Q: The target is a glycosyltransferase family 2 protein from Empedobacter, with this sequence: MNDLISIIIPIYKVDNYLDSCLKSVQNQSYKNFEVLLINDGSPDNSEIICLDYVNKDKRFTYYYKENGGVSSARNLGLDNAKGEFVVFIDSDDSVEENYLKDFVEHYVDDKILIIQDLTKEINGTVKVNRLGFLENKKNNFI

The starting minibinder, our first template, is: QRRKLSPDQPAYLKKRGPGYWTFYAFGFETLEAPLEFLLSLDVEILEPPRFRERIVGKKLIRYFEIPFRWLKR

A: All structures and binding effects here are computed, not measured.

Q: Take Y to V at binder position 12 and R to K at 50. Y12 rests on target F85, F103 and Y107, while R50 has no stable partner. Should this variant bind worse than the template?

A: No, it is predicted to bind about the same, so the template stays. V12 reaches only F103 and K50 remains free, suggesting the ring at 12 is dispensable here.

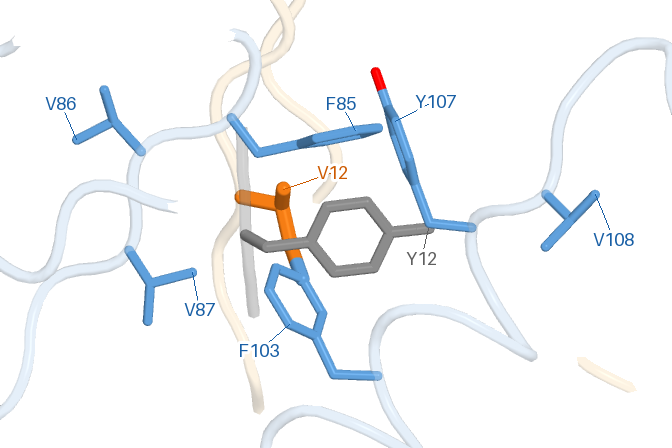
Y to V at binder position 12 near target F85, F103 and Y107, with the old side chain gray, the new one orange and target residues blue. Only one of the repeated predictions is pictured each time, with dashes for its possible hydrogen bonds; only those that persist from model to model count as bonds in the text.

Q: Now W to K at 21 and V to Y at 56. W21 lies against target L78 and V86, and V56 grazes target L113. Is the predicted binder stronger or weaker?

A: Far weaker, with no reliable placement on the target. A charged lysine probably suits that hydrophobic patch poorly, though the bulky tyrosine may contribute.

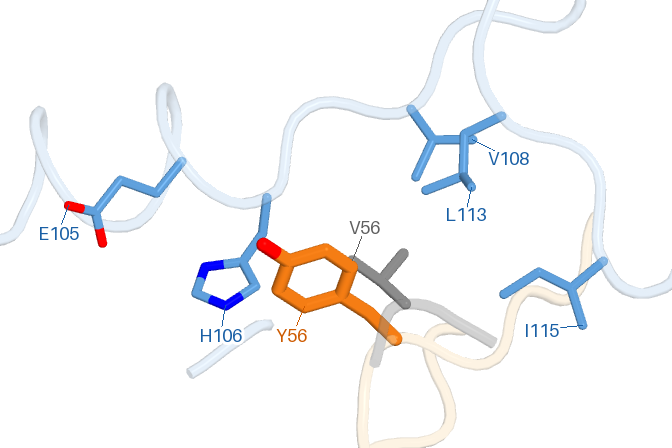
V to Y at 56, overlaid on the earlier pose, near target H106, L113 and I115.

Q: Next, F to W at 26 and F to Q at 51, where neither holds a lasting target contact. Which word fits predicted binding, stronger or weaker?

A: Much weaker, and the binding mode is uncertain. Target contacts don't explain it; perhaps these rings support the binder's fold.

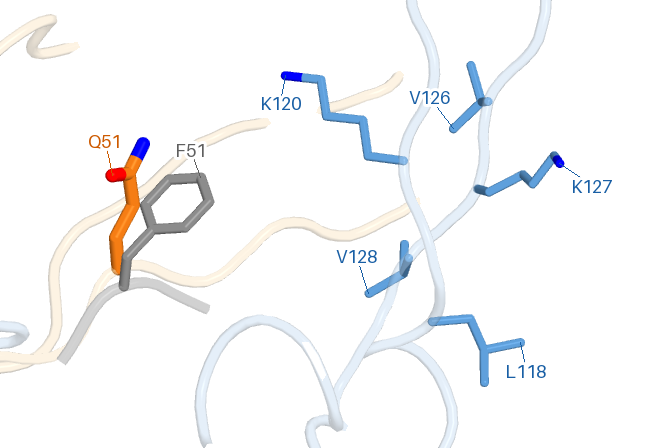
F to Q at 51 near target L118, V126 and V128.

Q: Consider F to M at helix position 37 and R to T at 73. F37 sits against target R74 and F88, and R73 brushes target N75 and D79. Is this likely to harm binding?

A: Yes, likely harmful. M37 keeps only F88, T73 has no partner, and the shifted binder loses hydrogen bonds to target S71 and N75. A flat ring may cover R74 better than methionine.

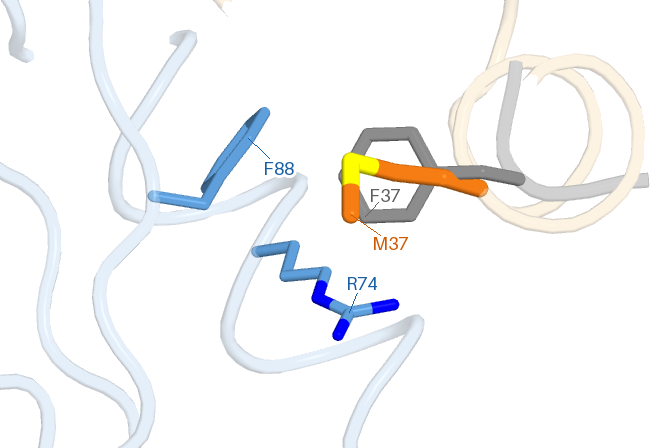
F to M at 37 beside target R74 and F88.

Q: What about F to V at 26 and R to K at 54? F26 has no steady partner, while R54 forms salt bridges with target D110 and D117. Would that be a step backward?

A: Yes, predicted binding worsens. Neither new residue engages the target. Lysine keeps the charge but may lack the reach, and shrinking F26 could also matter.

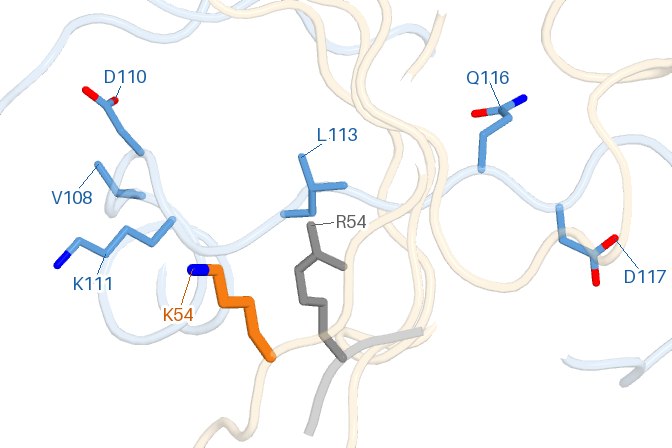
R to K at 54 near target D110 and D117.

Q: Try Q to E at 9 and P to V at 10. Q9 has no lasting contact, and P10 leans on target Y99. Should binding be worse than the template's?

A: Yes, far worse in the prediction, with no trustworthy pose. The added charge or an altered backbone at the start of the strand could be responsible.

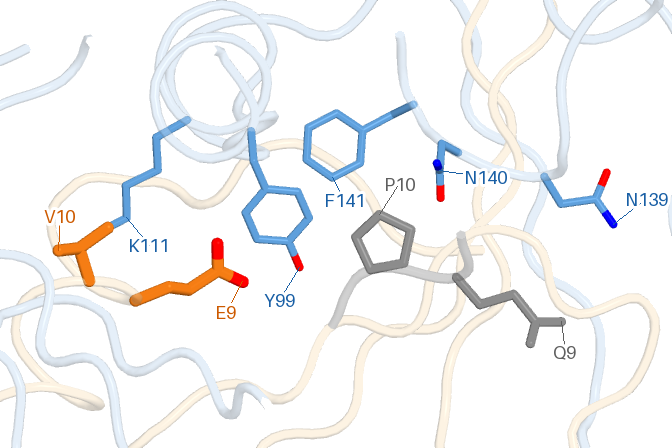
Q to E at 9 and P to V at 10, overlaid on the earlier pose, near target Y99 and K111.

Q: Now S to N at 40 and R to Y at 52. S40 hydrogen-bonds to target S71, and R52 pairs with target D117. Is a stronger or weaker binder expected?

A: A much weaker one, whose position is unresolved. Tyrosine cannot form that salt bridge and asparagine may crowd S71, but their effects can't be separated.

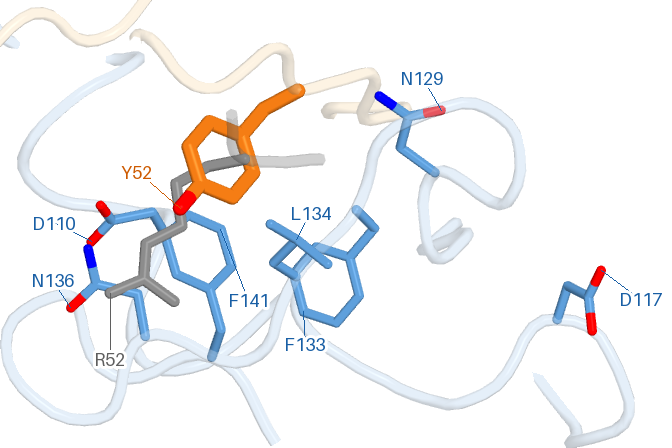
R to Y at 52 near target D110, D117 and F133.

Q: Take K to R at 15 and W to R at 70. K15 lies against target E84, bonding backbone to backbone. W70 covers target N75, L78 and D79 and hydrogen-bonds to D79. Is predicted binding stronger or weaker?

A: Far stronger, and this becomes the template. R15 adds hydrogen bonds to the backbone of target A81 and G83. R70 still touches L78, hydrogen-bonds to N75 and forms a salt bridge with D79. Arginine's long, charged arm plausibly suits both polar edges.

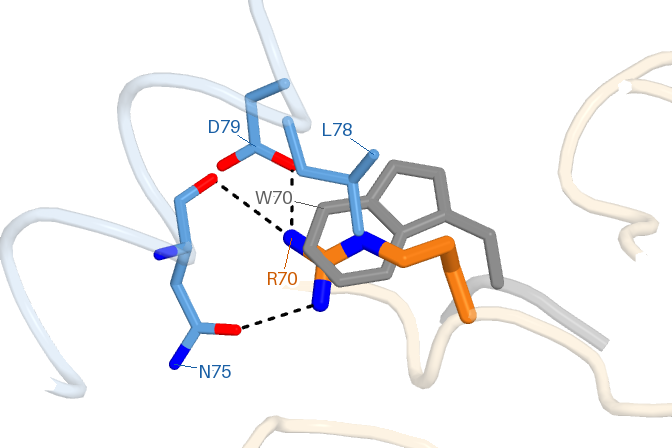
W to R at 70 beside target N75, L78 and D79.

Q: Next, K to I at 14 and L to Y at 41. K14 bridges to target E84 and D110 and touches F85, while L41 meets target R74 and N75. Is harm to binding likely?

A: Yes, the prediction worsens. I14 bonds to the V86 backbone and touches F88, and Y41 keeps only N75. Binder Y12 leaves target F85 and F103, so the strand may have slipped without its salt bridges.

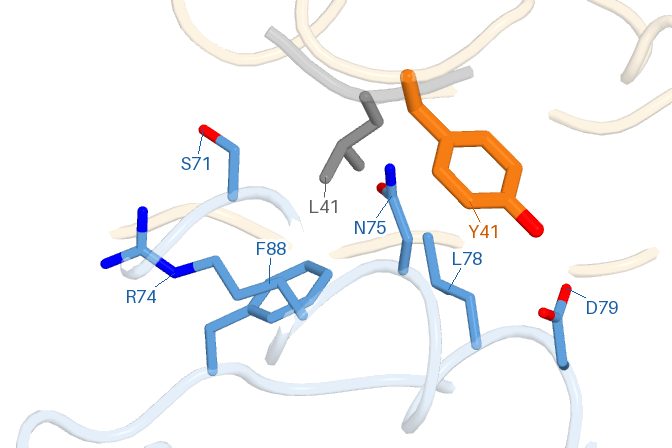
L to Y at 41 near target R74, N75 and F88.

Q: Consider L to N at 5 and R to V at 54. L5 grazes target D90, while R54 now bonds to the target's D109 backbone and touches L113. A step backward?

A: Yes, modelled binding declines. N5 only skims target E96, and V54 skims L134. Both replacements of R54 lose its polar contacts, hinting that arginine matters, though neither came alone.

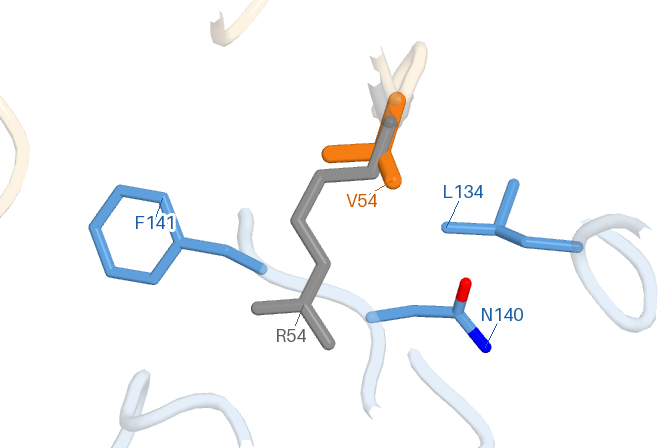
R to V at 54, with the old binder overlaid on the new pose, near target L134, N140 and F141.

Q: What about R to M at 15 and F to A at 51? R15 holds target A81, G83 and E84, and F51 now rests on target N140 and F141. Should this bind worse?

A: Yes, worse is the prediction. M15 retains E84 but cannot donate arginine's hydrogen bonds, and A51 merely brushes target V126. Either loss could explain it.

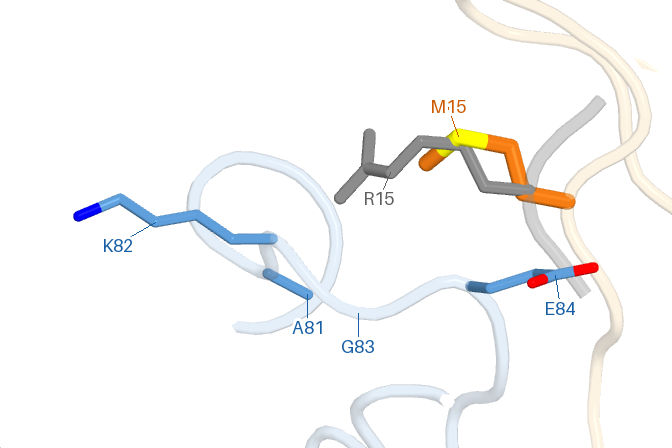
R to M at 15 beside target A81, G83 and E84.

Q: Try K to L at 4 and E to D at 53. K4 touches target D90 and pairs with D92, while E53 skims target L113, I115, L131 and G132. A stronger or weaker predicted binder?

A: Neither; it is about equivalent, and the template stays. Both positions lose contact, so that salt bridge seems expendable.

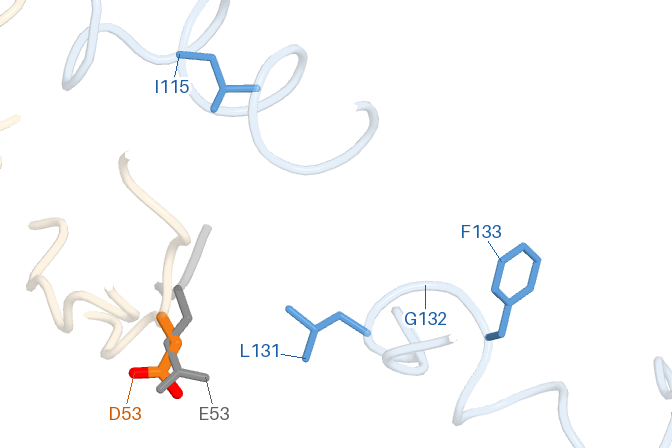
E to D at 53 near target I115, L131 and G132.

Q: Now P to M at 10 and A to M at 11. P10 currently touches target Y107, and A11 grazes target V87 and F103. Is modelled binding stronger or weaker?

A: Stronger, and both changes enter the template. M10 settles against target Y99 and F103, while M11 only brushes V87. Flexible methionine may fit those rings better than proline or branched valine, though the shift also gives binder R2 and R3 new contacts.

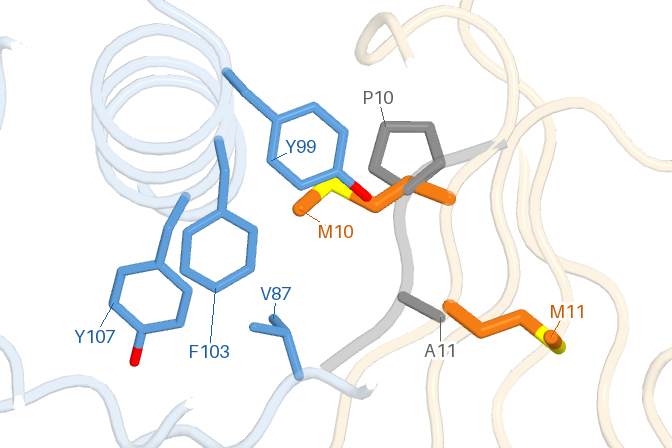
P to M at 10 and A to M at 11 near target V87, Y99, F103 and Y107.

Q: Take P to Y at 7 and I to H at 55. P7 touches target D102, and I55 touches target L113. Is this likely harmful?

A: No, likely neutral, so it isn't kept. Y7 adds target F103 and H106, bonding to the latter's backbone, while H55 disengages. Gain and loss may cancel.

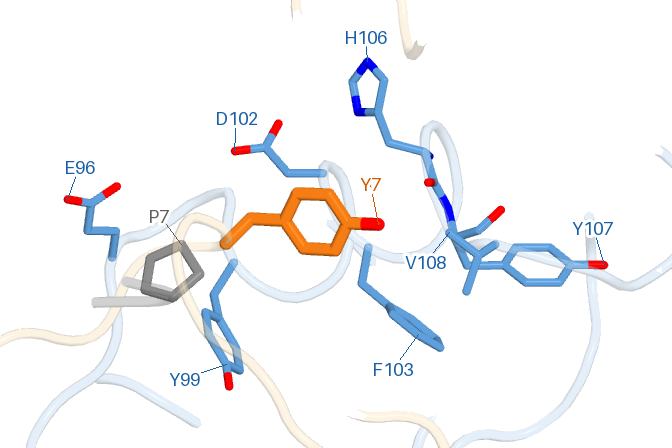
P to Y at 7 near target D102, F103 and H106.

Q: Next, S to T at 6 and Y to L at 24. S6 lies against target E96, and Y24 has no stable partner. Would this be a step backward?

A: No, a predicted step forward, and the new template. T6 only grazes target E96 and Y99, but L24 nestles against target F103 and Y107. That hydrophobic contact is a plausible, though unisolated, cause.

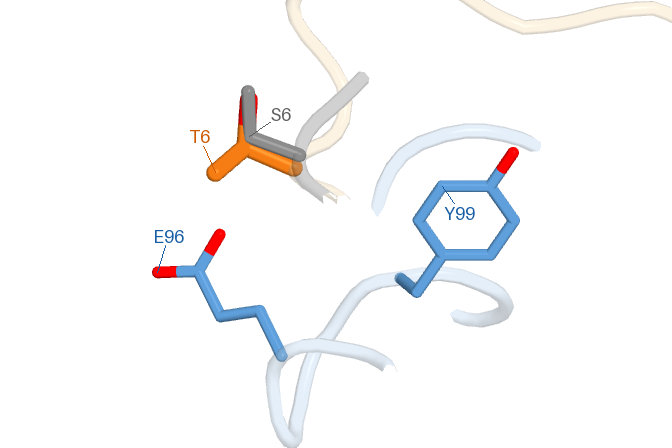
S to T at 6 near target E96 and Y99.

Q: Consider K to V at 4 and L to M at 13. K4 now touches target E96. L13 contacts target L78, V86 and F88 and bonds to the V86 backbone. Should binding be worse?

A: No, it is expected to stay about the same, leaving the template unchanged. V4 skims target S94 through E96. M13 loses its packing against V86 but keeps the rest, apparently enough.

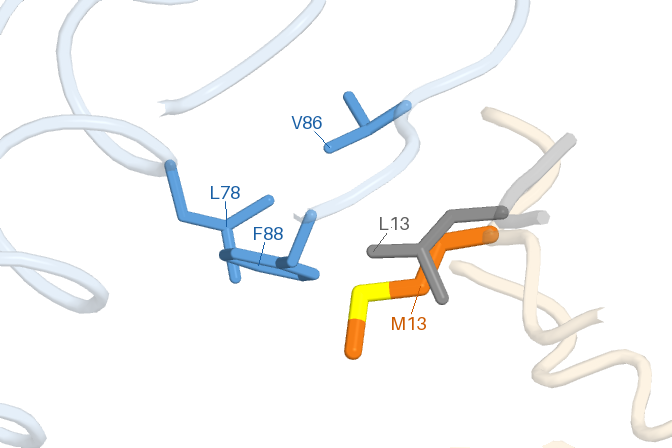
L to M at 13 beside target L78, V86 and F88.

Q: And L to M at 13, from that same pocket, with R to K at the uncontacted position 50? Stronger or weaker in the prediction?

A: Neither, so the template stands. M13 again holds L78, F88 and the backbone bond, and K50 stays free. Methionine appears an adequate substitute.

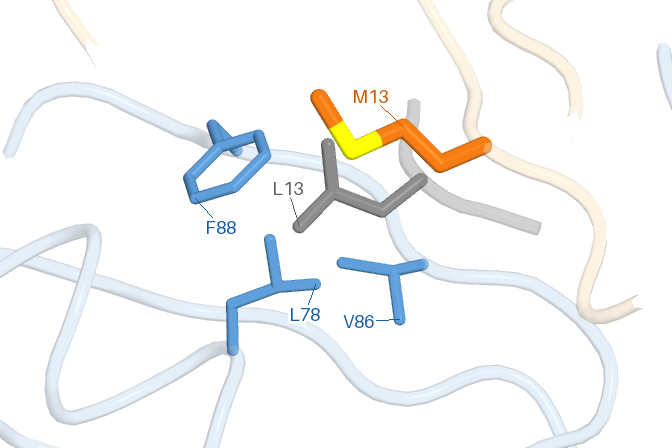
L to M at 13 among target L78, V86 and F88.

Q: Try R to W at 3 and L to I at 13. R3 forms a salt bridge with target D93 and a backbone bond with S94, while L13 fills its pocket. Stronger or weaker predicted binding?

A: Weaker. W3 only grazes target D90, and binder L5 loses its hold on target D93 through V95. I13 keeps F88 and the backbone bond but misses L78. Both the lost charge and isoleucine's branching may hurt.

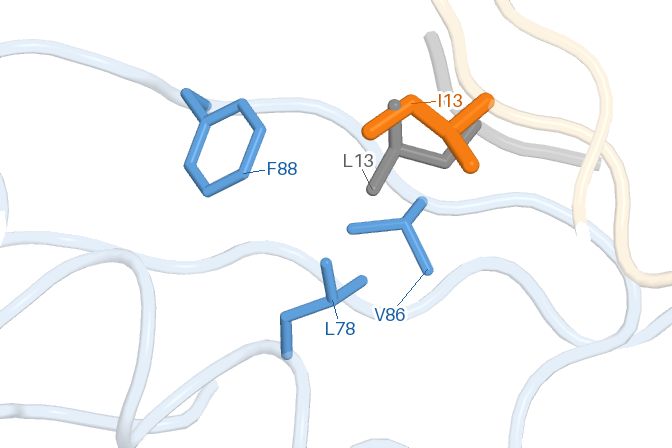
L to I at 13 beside target L78, V86 and F88.

Q: Which design is best overall?

A: The template carrying T6, M10, M11, R15, L24 and R70, predicted to bind far better than the start: QRRKLTPDQMMYLKRRGPGYWTFLAFGFETLEAPLEFLLSLDVEILEPPRFRERIVGKKLIRYFEIPFRRLKR

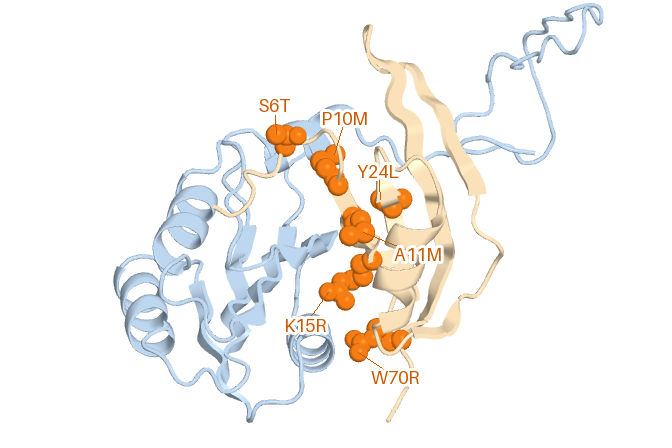
The final complex, with the target pale blue, the binder pale orange and side chains that differ from the start as orange spheres.

Q: What does this target want from a binder?

A: The predictions favor a strand paired with the backbone of target E84 and V86, flanked by hydrophobic side chains. Binder L13 (or methionine), W21, F37 and L41 cover target L78, V86 and F88, while M10, L24 and F26 meet target Y99, F103 and Y107.

Around the rim they favor positive charges: binder R3 at target D93, K14 at E84, R54 at D110 and R70 at D79, with R15 bonding to the A81 and G83 backbone. Positions 4 and 50 seem tolerant.

Since changes came in pairs, the cautions are tentative: avoid stripping those rim charges, putting charge at 21, or replacing F26 and F51, which may matter even without visible contacts.